Designing a minibinder against a SUF system regulator

The target is the SUF system Fe-S cluster assembly regulator from Gammaproteobacteria.

Target sequence: MLKISKLLDYGLLVVVTIAQNDSNPYSAAKIAEFTGLNIPTVRKLLNQLSLANIVTSKRGIEGGYTLVSDSRDITVLDIVKCVEKDVNLTECCDLQKKCSLGNCMVSGYWKVLNSQLLSLLSKTSIYDIVNNKDKS

Starting minibinder sequence: NKREEAFEKYMRIKEESMAKYAILDKLLQELKALGDESLNEEIWFVEVDRDNALYLYEEAKKDYENAMKELDAQ

Structure prediction before any mutation:
């Protein structure tokens, strides 16, 4: 079945942890302790997230991390793009590549599904994840 | 003596971490040379381990320098 990559899962966990502790920013070591991820993994994720302008540190990597923007303005798609090379479900969804089968009968369906997935990810904010207790 | 012990600890960590870095960097270059996108997640974690080896060397160097400063202040 379809799986969420470890990189997306870990990237979201790190960003959600930062968002939950915005008033008392966590260091890389504290994020690792809280999430159960090893410190080297957290450091690499924070570097990628920082280069993508999603997080920033106060006085370097040894300081605390905060979100660059309000958590309502940071989407799951932003995290996907930060930690994944591409967001395509299949080769047929890569607009820069042709389907390897040429006239693949299902390629049109995968392209539609991929677009719908990206749309959904772009509408889900980090704020929604942190505050996802309202099911009405 | 304390200076000699601190230096020997630092040199041991340096040798171990730099040897590990070299092995992982070689593995990383071999994996990248395959050009196989299914290896991207494995490559990502090998990079984590390689860079951690460098981090451990740098931390050992800082610890040694701080230990020498403390001994010099006596």
């Amino acid at each position: 079945m379809l799986k969420i990559s470890k990189l997306l899962d870990y990237g979201l966990l790190v960003v959600v942890t930062i968002a939950q502790n915005d008033s008392n920013p966590y260091s890389a070591a504290k994020i690792a302790e809280f999430t159960g991820l090893n410190i080297p993994t957290v450091r690499k994720l924070l570097n990628q997230l920082s280069l993508a302008n999603i997080v920033t540190s106060k006085r370097g990597i040894e300081g605390g991390y905060t979100l660059v923007s309000d958590s309502r303005d940071i989407t799951v798609l932003d995290i996907v793009k930060c930690v994944e090379k591409d967001v395509n479900l299949t080769e047929c969804c890569d607009l820069q590549k042709k389907c390897s089968l040429g006239n693949c009968m299902v390629s049109g369906y995968w392209k539609v599904l991929n677009s719908q997935l990206l749309s959904l990810l772009s509408k889900t904010s980090i704020y929604d994840i942190v505050n996802n207790k309202d099911k009405s | 003596n304390k200076r000699e012990e601190a230096f020997e600890k630092y040199m041991r960590i340096k040798e171990e971490s730099m040897a590990k870095y070299a092995i992982l960097d070689k593995l990383l270059q071999e994996l990248k040379a395959l050009g196989d996108e299914s290896l991207n997640e494995e490559i990502w974690f090998v990079e984590v381990d390689r860079d951690n080896a460098l981090y451990l060397y740098e931390e050992a160097k800082k610890d040694y320098e701080n230990a020498m400063k403390e001994l010099d202040a006596q």

All structures and binding outcomes here come from computation, and none has been measured.

Round one introduces Glu41→Asp/Phe45→Leu/Glu47→Leu/Val48→Thr into the starting design, our first template, and is predicted to loosen binding greatly. The variant has no reliable placement on the target, so we can only ask what the old residues did. All four lie on the binder's second helix. Glu41 touches target Lys6, Phe45 covers Lys6, Leu7 and Tyr10, Glu47 forms a salt bridge with Lys44, and Val48 meets Pro40, Thr41 and Lys44. Losing both an aromatic ring and a charge pair could be costly, but no single replacement can be blamed.

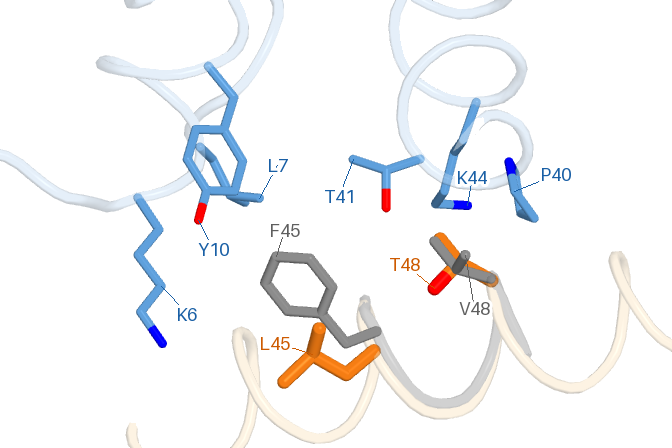
Phe45→Leu/Val48→Thr overlaid on the template's pose near target Leu7, Tyr10, Pro40 and Lys44, with old side chains gray, new ones orange and target residues blue. Throughout, dashed lines are the polar contacts of just the one model drawn; the discussion ignores those that don't recur across predictions.

Round two tries Glu37→Ile/Phe45→Val/Asn52→Ser/Tyr55→Trp. The predicted outcome is a large loss of affinity, again with an uncertain binding mode. In the template, the loop residue Glu37 pairs with target Lys97, while Asn52 rests on target Pro40 and Tyr55 on Arg43. Isoleucine cannot form that salt bridge, and valine offers much less surface than Phe45. Either may contribute, and the template stays.

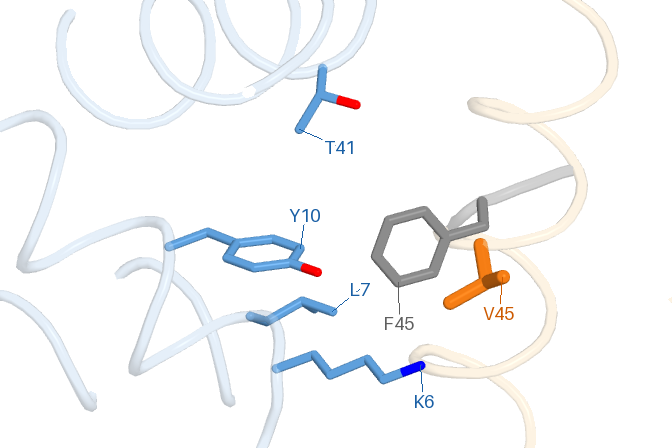
Phe45→Val beside target Lys6, Leu7, Tyr10 and Thr41.

For Glu41→Asp/Trp44→Phe/Glu47→Arg/Asn52→Tyr, the computed result is strongly negative, and no dependable complex emerges. The template's Trp44 spans target Leu7, Thr41, Lys44, Leu45 and Gln48, and hydrogen bonds to Gln48. Phenylalanine is smaller and has no donor, and arginine at binder position 47 would bring a positive charge toward target Lys44. These are plausible liabilities, though this round cannot separate the four replacements.

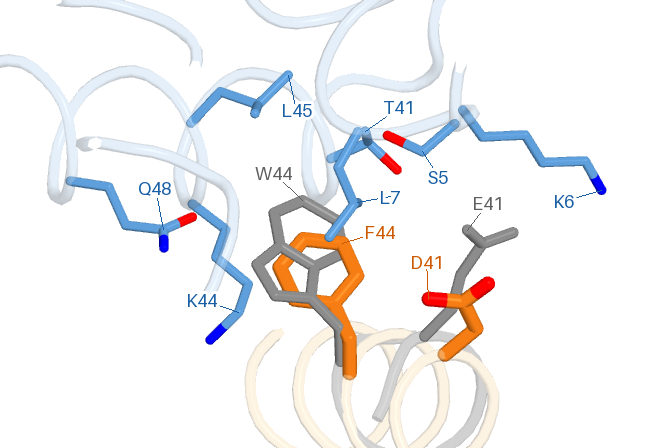
Trp44→Phe/Glu41→Asp overlaid on the template's pose, with target Lys6, Leu7, Lys44, Leu45 and Gln48.

Built into the template, Asn40→Tyr/Val48→Ala/Asp49→Glu/Tyr55→Phe is predicted to tighten binding. Where Asn40 only grazes target Lys85, Tyr40 lies against Leu7, Glu84 and Lys85 and hydrogen bonds to the backbone of Val83. Ala48 keeps target Pro40 and Lys44 but releases Thr41. The longer Glu49 reaches Pro40, whereas Asp49 has no lasting contact, and Phe55 stays on target Arg43. Binder Glu37 also gains a salt bridge to target Lys85 and no longer sits near the like-charged Asp86. The credit belongs to the set, and this variant becomes the template.

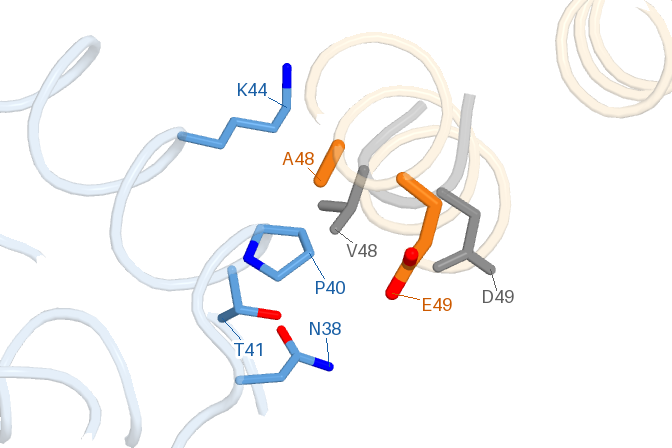
Val48→Ala/Asp49→Glu near target Asn38, Pro40, Thr41 and Lys44.

Round five makes one replacement, Glu47→Val, and the prediction is a large loss of affinity. Valine still touches target Lys44, but the salt bridge is gone, and binder Phe45 loses a contact with target Thr41. We infer that this lysine needs an opposite charge beside it, and that nonpolar contact is a poor substitute. Glu47 stays.

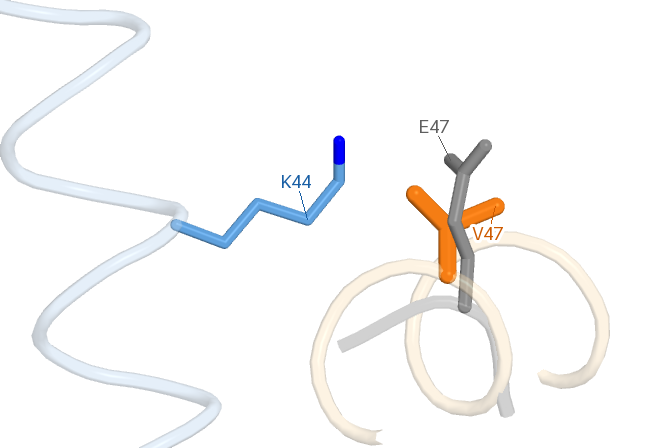
Glu47→Val next to target Lys44.

Ala48→Ser computes as negative for binding. Serine makes a hydrogen bond to target Thr41 but gives up alanine's packing on Pro40 and Lys44. Binder Glu49 and Asn52 also leave target Pro40, while Phe55 picks up Ile39 and Pro40. A hydroxyl must shed water to enter an interface, and here the new bond apparently does not repay that cost and the disturbed packing. We keep alanine.

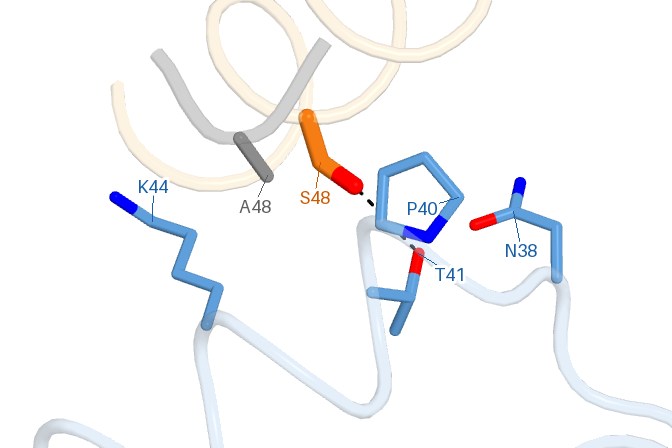
Ala48→Ser among target Asn38, Pro40, Thr41 and Lys44.

Placed in the template, Tyr40→Ile is expected to leave binding about the same. Isoleucine retains target Lys85 but loses Leu7, Glu84 and the backbone hydrogen bond to Val83. The contacts alone would suggest a loss, so tyrosine's extra interactions seem to add little overall. With nothing gained, Tyr40 remains.

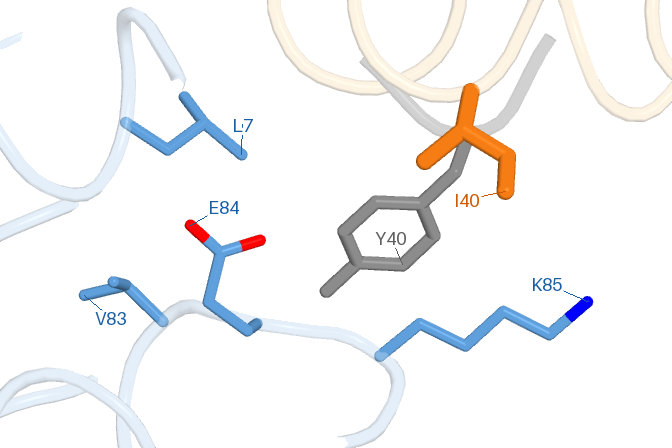
Tyr40→Ile with target Leu7, Val83, Glu84 and Lys85.

Round eight tests Glu41→Val, with a predicted loss of affinity. In the current template, Glu41 accepts a hydrogen bond from the backbone of target Lys6 and touches Leu7, although it lies near the negative Glu84. Valine keeps only Leu7, and binder Tyr40 loses its bond to target Val83. The hydrogen bonding is probably worth more than relief from the charge repulsion, and Glu41 is retained.

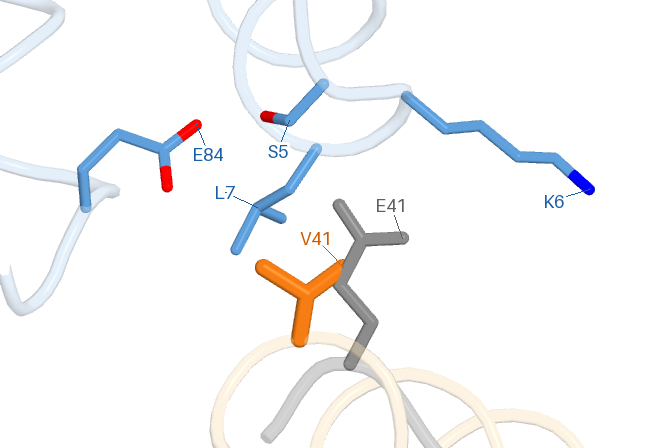
Glu41→Val near target Ser5, Lys6, Leu7 and Glu84.

The computed effect of Ala48→Tyr/Glu49→Met/Phe55→Ile/Glu59→Ser is strongly negative, leaving no trustworthy pose. Serine would remove the repulsion between binder Glu59 and target Glu62, but the other replacements disturb contacts with target Pro40, Arg43 and Lys44. Crowding by a tyrosine in alanine's place is one possible cause. The template is unchanged.

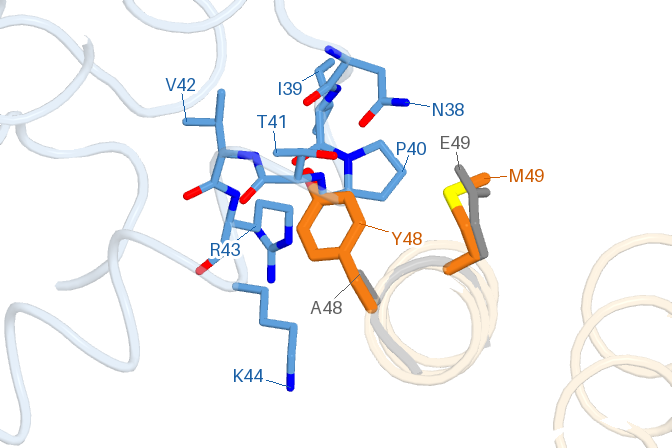
Ala48→Tyr/Glu49→Met overlaid on the template's pose, beside target Asn38 through Lys44.

Introduced alone, Asn52→Tyr is predicted to tighten binding greatly. Asparagine touches only target Pro40, whereas tyrosine covers Ile39, Pro40 and Arg43. An aromatic ring suits the nonpolar faces of isoleucine and proline and the long side chain of arginine, which likely explains the gain, even though binder Tyr40 loses its bond to target Val83. This variant becomes the template. Notice that round three contains the same replacement: a combination can conceal a useful member.

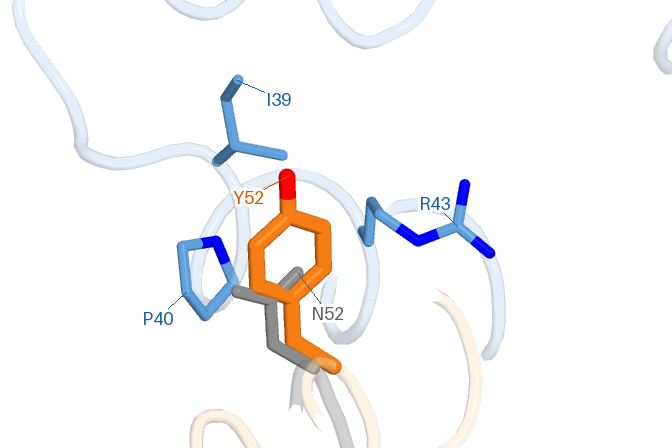
Asn52→Tyr against target Ile39, Pro40 and Arg43.

Round eleven combines Glu37→Gln/Glu41→Lys/Phe45→Tyr/Phe55→Met. The predicted outcome is a large loss of affinity. Gln37 gives up the salt bridges to target Lys85 and Lys97. Lys41 loses the backbone bond to target Lys6 and merely brushes Ser5, Leu7 and Glu84. Tyr45 holds target Leu7 but neither Lys6 nor Tyr10, and binder Tyr40 comes away from Leu7 and Glu84, although Met55 keeps target Arg43. One end of the interface thus thins in several places at once, and none of these replacements is kept.

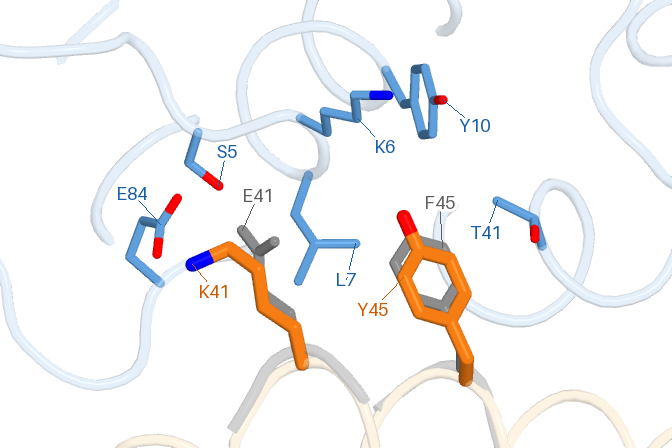
Phe45→Tyr/Glu41→Lys with target Ser5, Lys6, Leu7, Tyr10 and Glu84.

Ala48→Val, which restores the starting residue, computes as strongly negative for binding. Valine adds target Thr41 to Pro40 and Lys44, and binder Tyr40 regains its bond to target Val83. However, three binder residues lose partners: Glu41 its bond to Lys6, Glu49 its contact with Pro40, and Tyr52 its contact with Ile39. The branched side chain probably keeps the helix from seating closely, so that its own extra contact comes at its neighbors' expense. Ala48 stays.

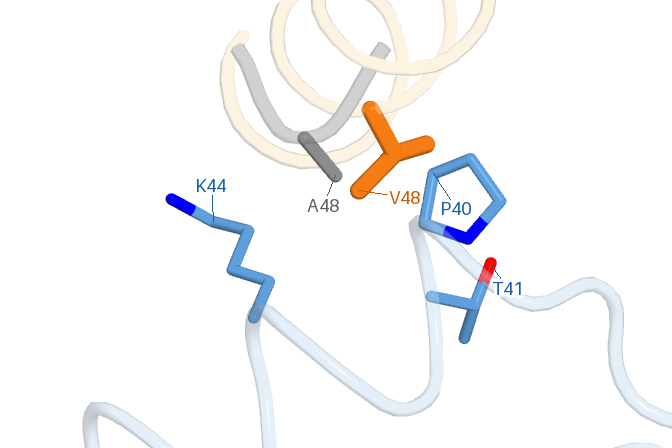
Ala48→Val facing target Pro40, Thr41 and Lys44.

Applied to the template, Arg12→Lys/Tyr40→Asn/Glu41→Lys/Ala48→Val is predicted to weaken binding sharply, and the complex is poorly defined. Arg12, on the binder's first helix, has no persistent target contact to lose. Val48 is already unfavorable alone, and the remaining replacements alter residues that contact target Lys6, Leu7, Glu84 and Lys85. We keep the template.

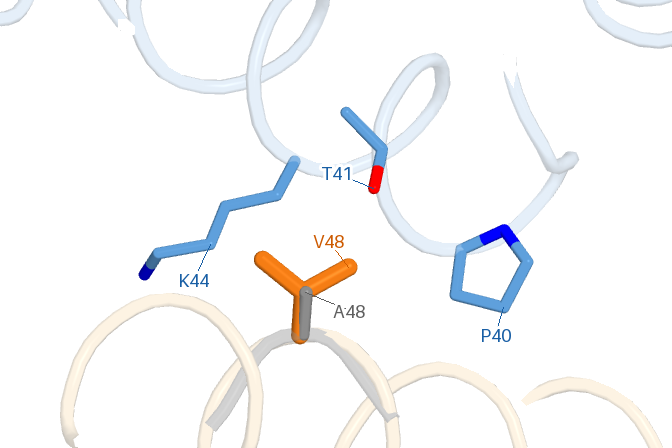
Ala48→Val overlaid on the template's pose, with target Pro40, Thr41 and Lys44.

Next comes Glu41→Asn/Glu47→Asn/Ala48→Leu/Phe55→Leu, for which the prediction is a large loss of affinity without a credible binding mode. Asn47 cannot form a salt bridge with target Lys44, Leu48 adds bulk by target Pro40, and the shorter Asn41 may not reach the backbone of target Lys6. These readings agree with earlier rounds, but their shares are unknown. The variant is set aside.

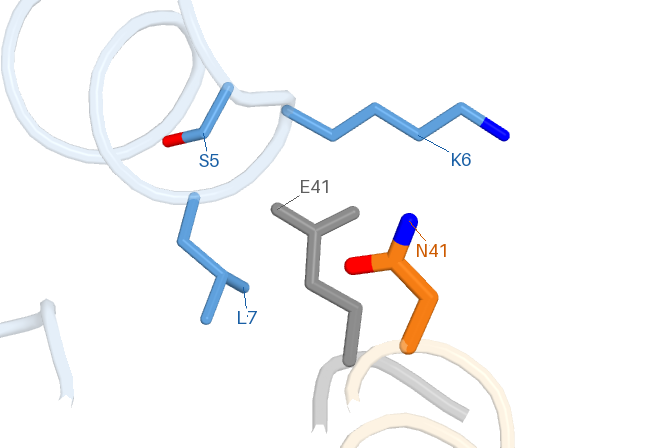
Glu41→Asn overlaid on the template's pose near target Ser5, Lys6 and Leu7.

For Glu49→Phe, the computed result is strongly negative, and this one replacement leaves the binder without a convincing placement. Glu49 packs only on target Pro40, so its contacts do not explain so large an effect. A rigid ring may fit poorly where a flexible, polar chain can turn toward water. Glu49 is kept.

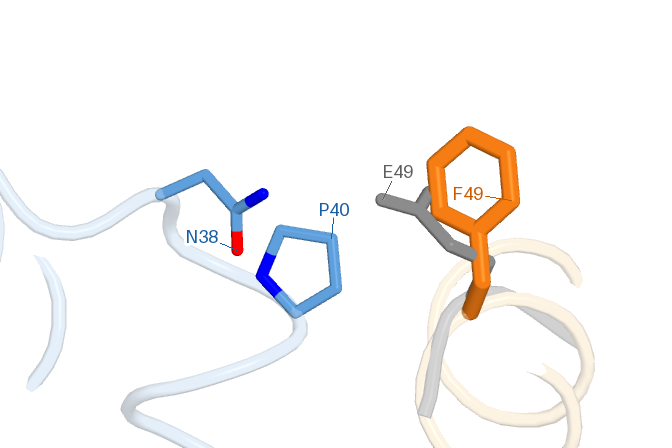
Glu49→Phe overlaid on the template's pose beside target Asn38 and Pro40.

Returned to the template, tyrosine in Phe55→Tyr is predicted to loosen binding. Both rings lie on target Arg43, and tyrosine adds a hydrogen bond to target Glu62, so the contacts do not account for the decline. As with Ser48, a new hydrogen bond need not mean a better design. Phe55 remains.

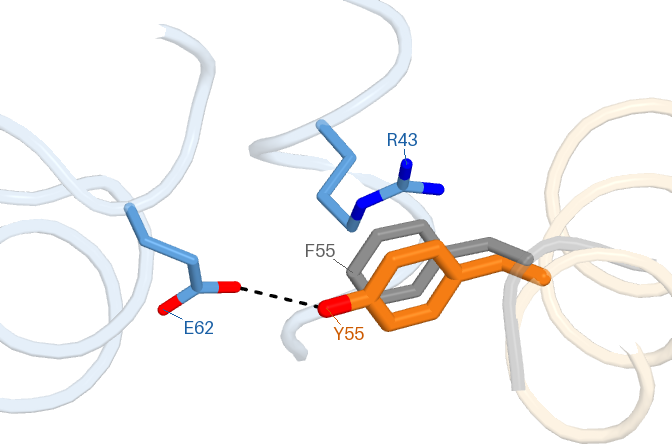
Phe55→Tyr with target Arg43 and Glu62.

The best design overall is the template from round ten. It carries Asn40→Tyr/Val48→Ala/Asp49→Glu/Asn52→Tyr/Tyr55→Phe, has a confidently modelled interface, and is predicted to bind far better than the starting design.

Final sequence: NKREEAFEKYMRIKEESMAKYAILDKLLQELKALGDESLYEEIWFVEAERDYALFLYEEAKKDYENAMKELDAQ

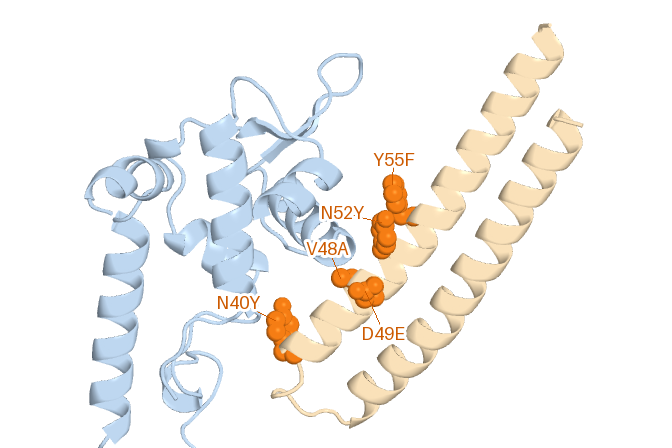
The final complex, with the target pale blue, the binder pale orange and the side chains that differ from the start as orange spheres.

The predictions favor a binder helix that lies close against the target around Pro40. Binder position 48 does best with small, nonpolar alanine, position 49 with glutamate rather than phenylalanine, position 52 with tyrosine across target Ile39, Pro40 and Arg43, and position 55 with phenylalanine on Arg43. Two acidic residues matter individually: Glu47 pairs with target Lys44, and Glu41 bonds to the backbone of target Lys6.

Binder Trp44 and Phe45 cover the surface around target Leu7, and Glu37 pairs with target Lys85 and Lys97. These seem worth keeping, although they are only ever replaced in combinations. Position 40 accepts tyrosine or isoleucine. The predictions argue against removing the acids at 41 and 47, adding bulk or a hydroxyl at 48, placing phenylalanine at 49, and adding a hydroxyl to the ring at 55.